Side-chain recognition between a minibinder and a bacterial VOC domain-containing protein

The target, a bacterial VOC domain-containing protein: MDTMVFINLPVDDLDRSVAFYQELGYSVNPAFTDETAASIVISDTIYLMLLTKPKFAEFTDKTIAGPDTIEVINSLSVPSKDEVHRIVDAAVLAGGDEDRPAMDLGFMYQRSFADPDGHRWEYVWMDPQAAEDGPHEQ

The starting design, a 92-residue minibinder: GIPYEARVMFFNNLINLSYHVGGDVEEFKREFRARLRRFLRANLGATEEEFREVFSLTLRDAEREASGEELEIAMIRYAFKYIWRLAKRKAQ

Folding the sequences together gives this model.
């Protein structure tokens, strides 16, 4: 069994956040979803757990990060450049903030955004053939 | 060869370094040099001589092409070329 990751993020408005991630194309796991928490399925081994701030505070005595602080940037690889475009375009349309230009190196492509609560996501594609074929393949 | 995920992490972190330093080219070069050394040693067993070769070729070609923030981006592209070339050489 492969190791799984459960990313727990505090949110101001659970319904808004669920709708945001559904617009990116992720499904909700209803078995772990109620009025205080929602489980978003990113992959077989990667789950996002959106928690209301009171619920998140049950797990820590530390101050939840405000809008001027950051501790985590979530970077996900995707299978194609088109998938980077699709996901980030959907994020911006759904209310995310793309505050940096795209980086296109030919062999690699990255875009990023902040979700409505300021949580940062990067989506990257690296050409899997580039390591074998070398730069500037035709 | 070098695992796919190791390449993704290395190059993505260099992209983010370039965003962070915002044209402070000397800071970029310093951090790039340190990260390249660690990456080549960990993934290819590279010697110090092999590291210095990859770094100097990368910097030479990038500086011929660009300056300022664009130099940072060029260094990432040429690093891909020279890492690939070293990896091919060591696989033989």
């Amino acid at each position: 069994m492969d190791t799984m990751v459960f990313i727990n993020l505090p949110v101001d408005d659970l319904d808004r956040s669920v709708a945001f991630y559904q617009e990116l194309g992720y499904s909700v796991n209803p078995a772990f979803t109620d009025e205080t928490a929602a489980s978003i399925v990113i992959s077989d081994t990667i789950y996002l757990m959106l928690l209301t701030k009171p619920k998140f505070a049950e797990f820590t005595d530390k101050t939840i990060a405000g809008p001027d602080t950051i501790e985590v940037i979530n970077s996900l690889s995707v299978p194609s450049k088109d998938e980077v475009h699709r996901i980030v375009d959907a994020a911006v349309l759904a209310g995310g903030d793309e505050d940096r230009p795209a980086m296109d190196l030919g062999f690699m492509y990255q875009r990023s955004f902040a979700d409505p609560d300021g949580h940062r996501w990067e989506y990257v594609w690296m050409d899997p053939q580039a390591a074998e074929d070398g730069p500037h393949e035709q | 060869g070098i695992p796919y995920e190791a390449r993704v992490m290395f190059f993505n972190n260099l992209i983010n370094l370039s965003y962070h330093v915002g044209g402070d080219v000397e800071e970029f070069k310093r951090e790039f040099r340190a990260r390249l050394r660690r990456f080549l040693r960990a993934n290819l067993g590279a010697t110090e001589e092999e590291f210095r070769e990859v770094f100097s070729l990368t910097l030479r070609d990038a500086e011929r092409e660009a300056s300022g923030e664009e130099l940072e981006i060029a260094m990432i592209r040429y690093a891909f070329k020279y890492i690939w070339r070293l990896a091919k050489r060591k696989a033989q």

The site combines target strands carrying S75, M108, Q110, E122, V124 and M126, a loop from R100 to F107, and a short helix, A130 to D133, followed by G134 and P135. From the binder's first helix, Y4, R7, V8 and F11 gather around target M126, I15 and Y19 meet the loop, and N12 and N16 hydrogen-bond to target Q110 and E122. From its fourth helix, I73, I76 and R77 lie against target M103 and L105, while F80, K81 and W84 surround target P135.

Every structure and outcome described here is a computed prediction, and none comes from an experiment. Mutations are always in the binder. Each mutant is built on and compared with the reference, the best design up to that point.

The Y4F mutation is predicted to be tolerated. Removing the hydroxyl ends a hydrogen bond to the backbone of target M126, but the ring still rests against M126 and P128. That bond appears to add little, and the starting design remains the reference.

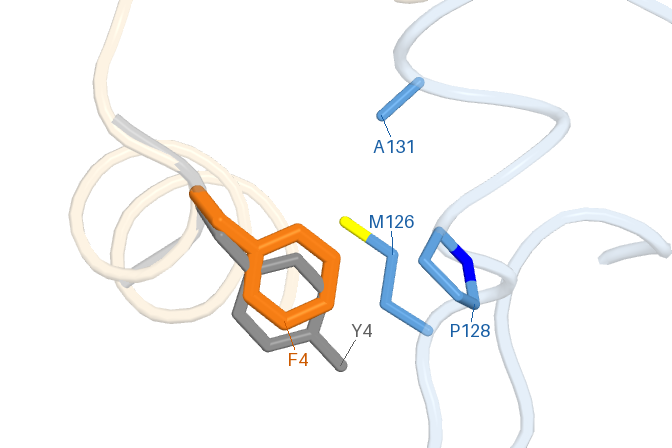
Y4F near target M126, P128 and A131, with the old side chain in gray, the new one in orange and target residues in blue. The close-ups each come from a single predicted structure, whose polar contacts are dashed; the text counts only contacts that most of the models share.

The I76A/W84R mutant ranks far worse. Alanine still reaches target L105, but arginine gives up the tryptophan's contact with target D133, G134 and P135, forming instead a salt bridge with E137 and a hydrogen bond to the A130 backbone. Binder N12 also loses touch with target M108. The new polar bonds probably cannot repay the lost nonpolar surface, although the cost cannot be divided between the mutations.

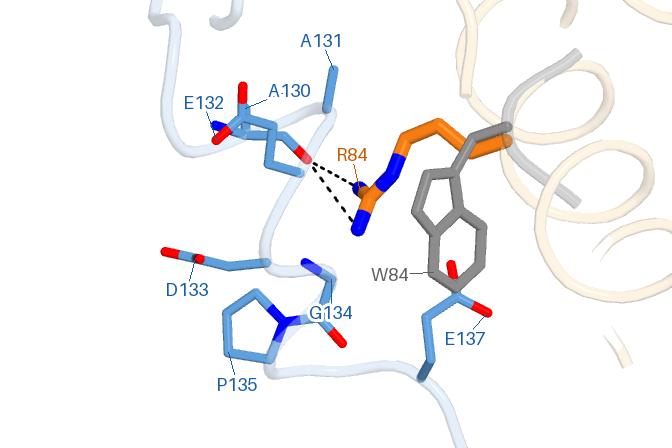
W84R beside target A130 to P135 and E137.

V8L/I76L is predicted to improve binding. The longer side chain at position 8 keeps target M126 and also reaches V124, while L76 meets target L105 as isoleucine did. Binder F11 no longer contacts M126. Fuller coverage of the hydrophobic strand surface is a plausible cause, but neither mutation is examined alone. Both are carried forward in the new reference.

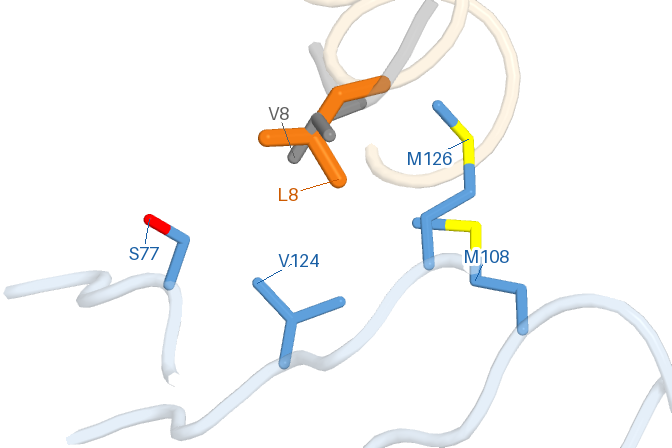
V8L among target S77, M108, V124 and M126.

With I73D/L76G comes a large predicted loss. The original side chains cover target M103 and L105, whereas aspartate only skims these residues and glycine scarcely meets target F107. Binder Y19 also loses a hydrogen bond that it makes to the target M103 backbone in the reference. A charge beside a nonpolar patch and a flexible glycine within a helix could each contribute.

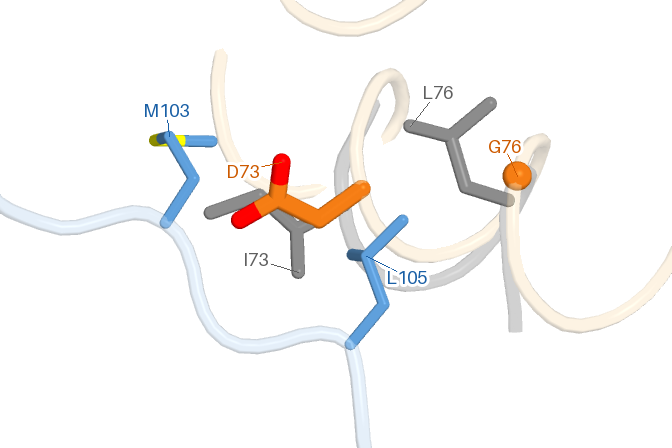
I73D/L76G opposite target M103 and L105.

Y19I is predicted to be damaging. Tyrosine lies against target R100 and M103 and hydrogen-bonds to the backbone of P101 and M103. Isoleucine offers nonpolar contact with P101 and M103, but loses R100 and cannot form those bonds. The loop seems to favor a long side chain that combines a broad face with a polar tip.

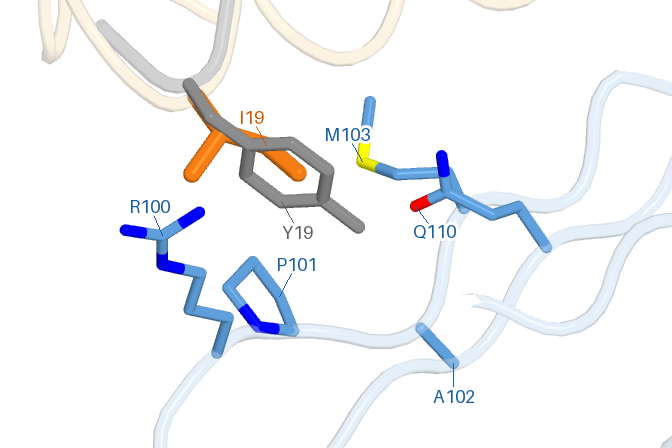
Y19I against target R100 to M103 and Q110.

Y4F, now made in the V8L/I76L background, is again predicted to be harmless. The ring stays against target M126 and P128 while the bond to the M126 backbone disappears. Agreement between the backgrounds suggests that the hydroxyl is dispensable, though removing it offers no advantage and the reference keeps tyrosine.

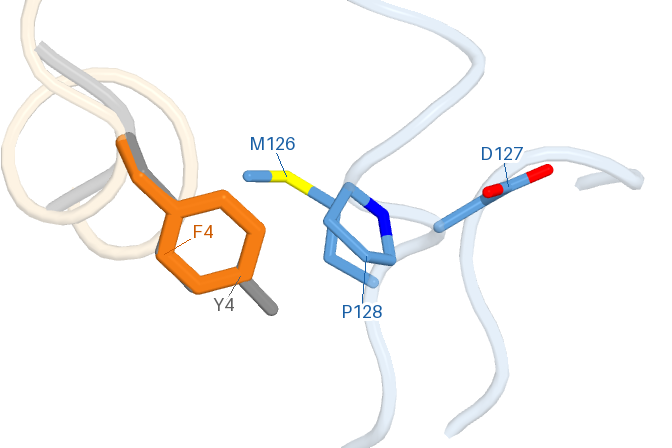
Y4F alongside target M126, D127 and P128.

R77K leaves the ranking essentially unchanged. Lysine leans on target L105 just as arginine does. Both carry a positive charge on a long hydrocarbon stem, and that stem is presumably what suits a leucine partner. Arginine is retained.

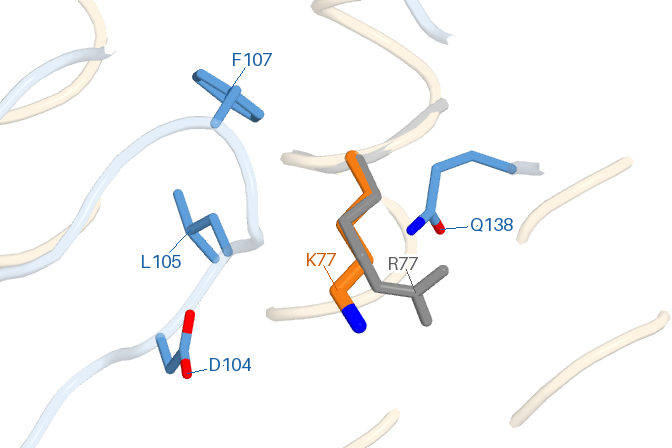
R77K near target D104, L105 and F107.

The F11H/F80Y mutant is predicted to impair binding severely. In the reference, F11 contacts target F107 and M108, and F80 contacts target F107, A130 and P135. The mutant has no reliably modelled position on the target, so its contacts cannot be described. Both mutations make a ring beside F107 more polar, which may be unfavorable, but their separate effects are unknown.

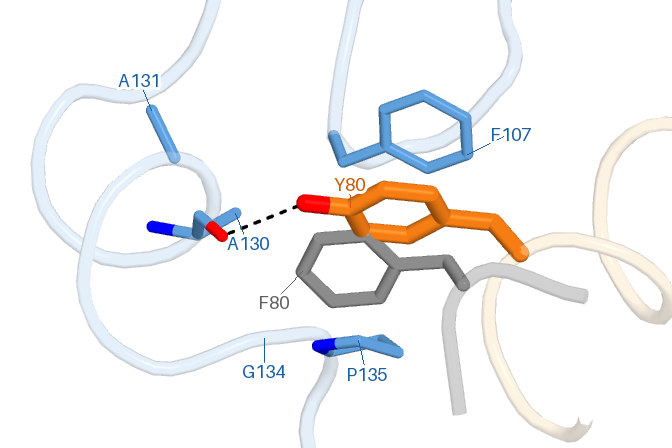
F80Y with target F107, A130, A131, G134 and P135.

For R77V, the predicted effect is neutral. Valine only brushes target L105 and F107, and binder W84 loses a hydrogen bond that it makes to the target A131 backbone in the reference. Neither a positive charge nor close contact with L105 appears necessary at position 77. The reference stays as it is.

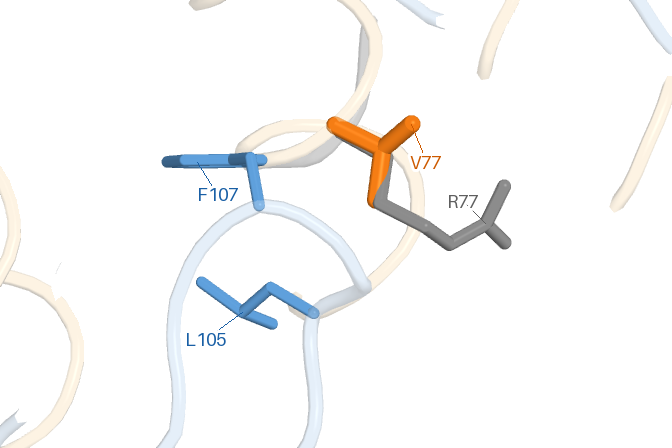
R77V facing target L105 and F107.

F11A/I73L ranks much worse. Alanine removes the ring that meets target F107 and M108, while leucine reshapes the side chain that meets target M103. No dependable arrangement of the complex emerges. Loss of the ring is the likelier cause, being the more drastic change, and F11 is also replaced in the similarly affected F11H/F80Y. Neither mutant isolates it, however.

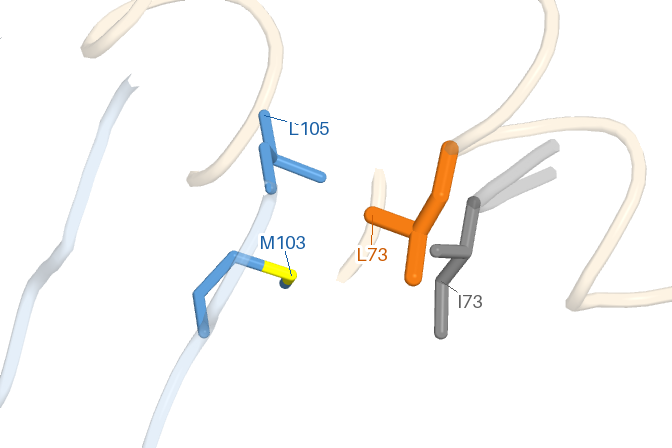
I73L next to target M103 and L105.

N16K/F80H is predicted to be harmful. Binder N16 hydrogen-bonds to target R100, Q110 and E122 in the reference, and lysine trades this network for a salt bridge with E122 and contact with the target's I73. Histidine at position 80 keeps target F107 but loses A130 and P135, and binder Y19 loses its bond to the target M103 backbone. The new charge pair evidently does not offset the combined changes.

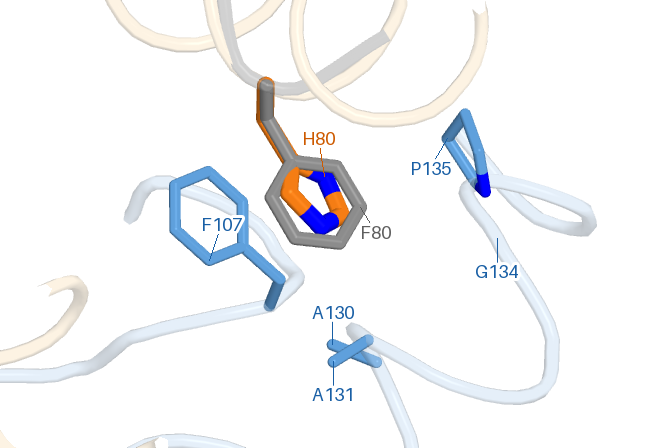
F80H near target F107, A130, A131, G134 and P135.

R77A gives a predicted loss. Alanine leaves target L105 altogether and only grazes F107, and the bond from binder W84 to the target A131 backbone disappears. Since the tolerated valine loses that bond too, it is unlikely to explain the result. Position 77 may simply need more bulk than a methyl group, although the contacts distinguish valine from alanine only weakly.

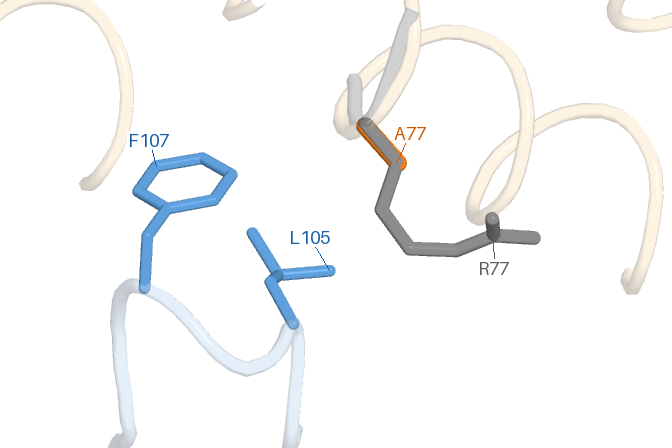
R77A opposite target L105 and F107.

The Y19N/K88Y mutant is predicted to be strongly damaging. Asparagine makes only glancing contact with target M103 and Q110, losing the tyrosine's hold on R100 and its bonds to the loop backbone. Neither lysine nor tyrosine at position 88 contacts the target consistently. Together with Y19I, this points to position 19, where polarity without reach seems inadequate, though an indirect effect of K88Y cannot be excluded.

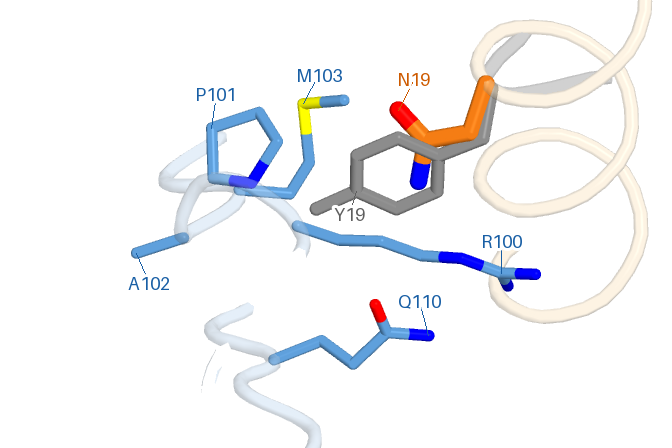
Y19N beside target R100 to M103 and Q110.

F80Q ranks about level with the reference and is not carried forward. Glutamine preserves contact with target F107 and A130 while giving up P135. An aromatic ring thus appears optional here, and so does contact with the proline. In hindsight, this weakens the case that polarity at position 80 explains the predicted losses of F11H/F80Y and N16K/F80H.

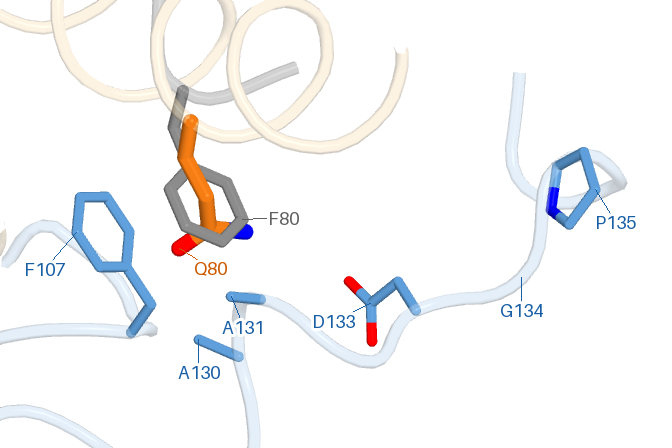
F80Q among target F107, A130, D133 and P135.

N16L is predicted to impair binding. Leucine touches target E122 but cannot reproduce the asparagine's hydrogen bonds to R100, Q110 and E122. Binder Y19 also loses its bond to the target M103 backbone. An amide both donates and accepts hydrogen bonds, and a hydrocarbon of similar size probably leaves this polar cluster poorly satisfied.

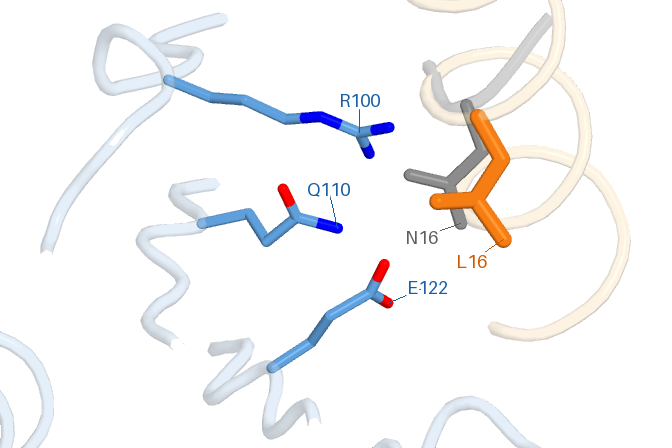
N16L facing target R100, Q110 and E122.

R7Q brings a predicted gain. Glutamine keeps the arginine's contacts with target M126 and A131 and adds a hydrogen bond to the A131 backbone. Its neighbors adjust: binder Y4 gains target A131, L8 gains M108 and W84 gains E132. Meanwhile Y4 loses P128 and its bond to the M126 backbone, and binder K81 leaves P135. The shorter, neutral side chain may let the target's short helix settle more snugly. This mutant becomes the reference.

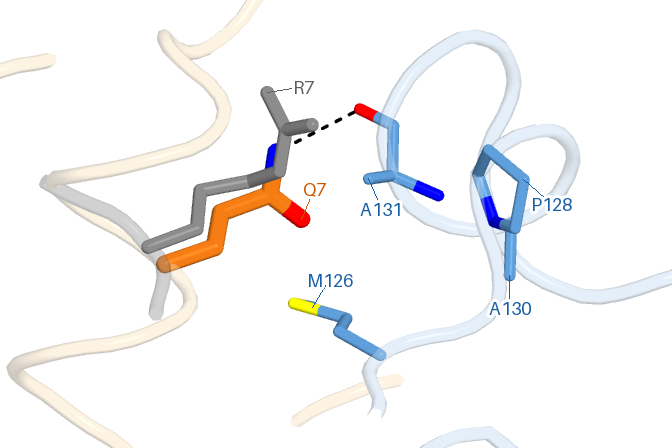
R7Q near target M126, P128, A130 and A131.

N16R/Y19E ranks worse than this new reference. Arginine forms a salt bridge with target E122 and a hydrogen bond to S75, but gives up the asparagine's bonds to R100 and Q110. Glutamate makes only marginal contact with the loop that tyrosine covered, and binder L8 loses target M126. Pairing charges with E122 and R100 looks attractive on paper, yet here it seems to count for less than the original fit.

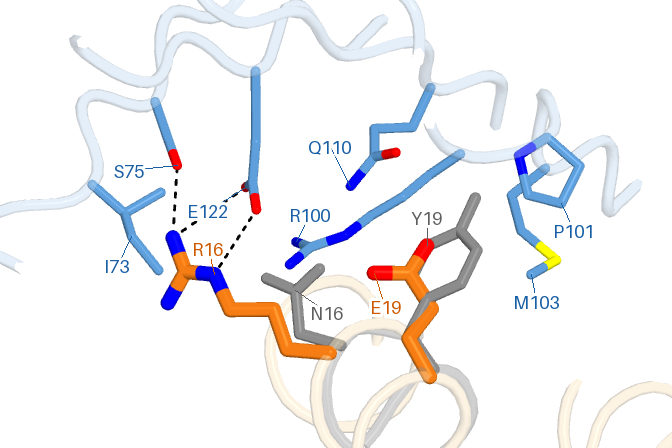
N16R/Y19E with target S75, R100, P101, M103, Q110 and E122.

N12Y is predicted to be tolerated. Asparagine touches target M108 and hydrogen-bonds to Q110 and E122, whereas tyrosine lies across S75, Q110 and E122 and bonds to S75 and E122. Binder R77 gains a bond to the target D104 backbone, but N16 loses its bonds to Q110 and E122, and L8 loses target V124. The gains and losses appear to balance, and asparagine is kept.

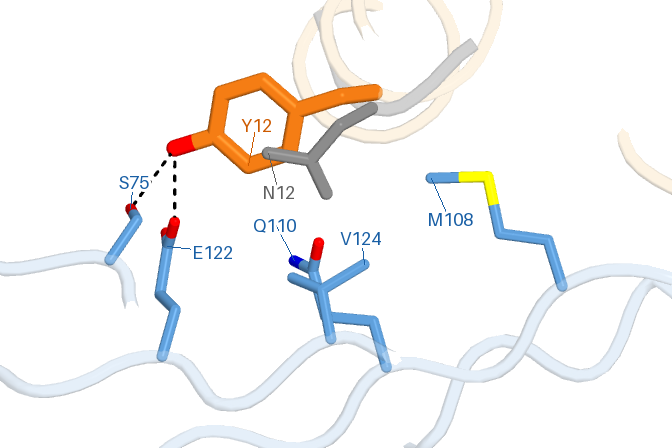
N12Y among target S75, M108, Q110, E122 and V124.

The best design overall is R7Q/V8L/I76L, which ranks far better than the starting design and has a confidently predicted interface.

Its sequence: GIPYEAQLMFFNNLINLSYHVGGDVEEFKREFRARLRRFLRANLGATEEEFREVFSLTLRDAEREASGEELEIAMLRYAFKYIWRLAKRKAQ

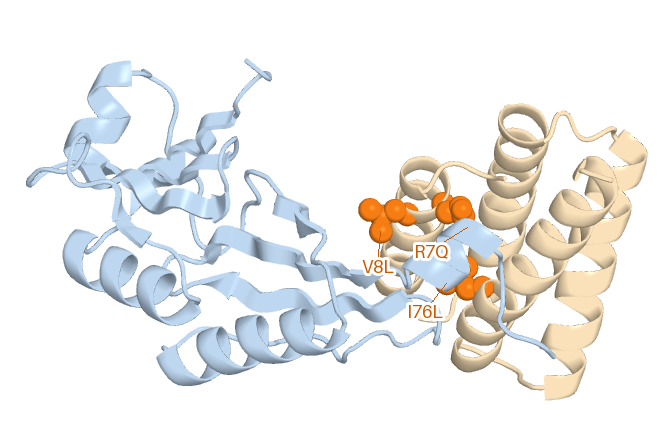
The whole final complex, with the target in pale blue, the binder in pale orange and the side chains that differ from the start as orange spheres.

Against this target, the predictions favor broad nonpolar coverage alongside a few well-placed neutral polar groups. Binder L8 covers target M108, V124 and M126, F11 meets F107 and M108, and I73 and L76 meet M103 and L105. Binder I15 bridges the loop and strands, though it is never varied, and W84 lies along target E132 to P135. The evidence for positions 8, 11, 73, 76 and 84 comes from paired mutations, so it supports sizeable hydrophobic side chains collectively without proving the need for each.

Single mutations give firmer preferences. The predictions favor glutamine at binder position 7, bonded to the target A131 backbone, asparagine at 16 within the target's R100, Q110 and E122 cluster, and tyrosine at 19 against the loop backbone. There is more freedom at position 4 (tyrosine or phenylalanine), 12 (asparagine or tyrosine), 77 (arginine, lysine or valine) and 80 (phenylalanine or glutamine). The changes to avoid, on these predictions, are trimming the hydrophobic contacts to alanine or glycine, cutting position 77 back to alanine, making position 16 nonpolar, shortening Y19, and giving up an existing close fit for the sake of a salt bridge.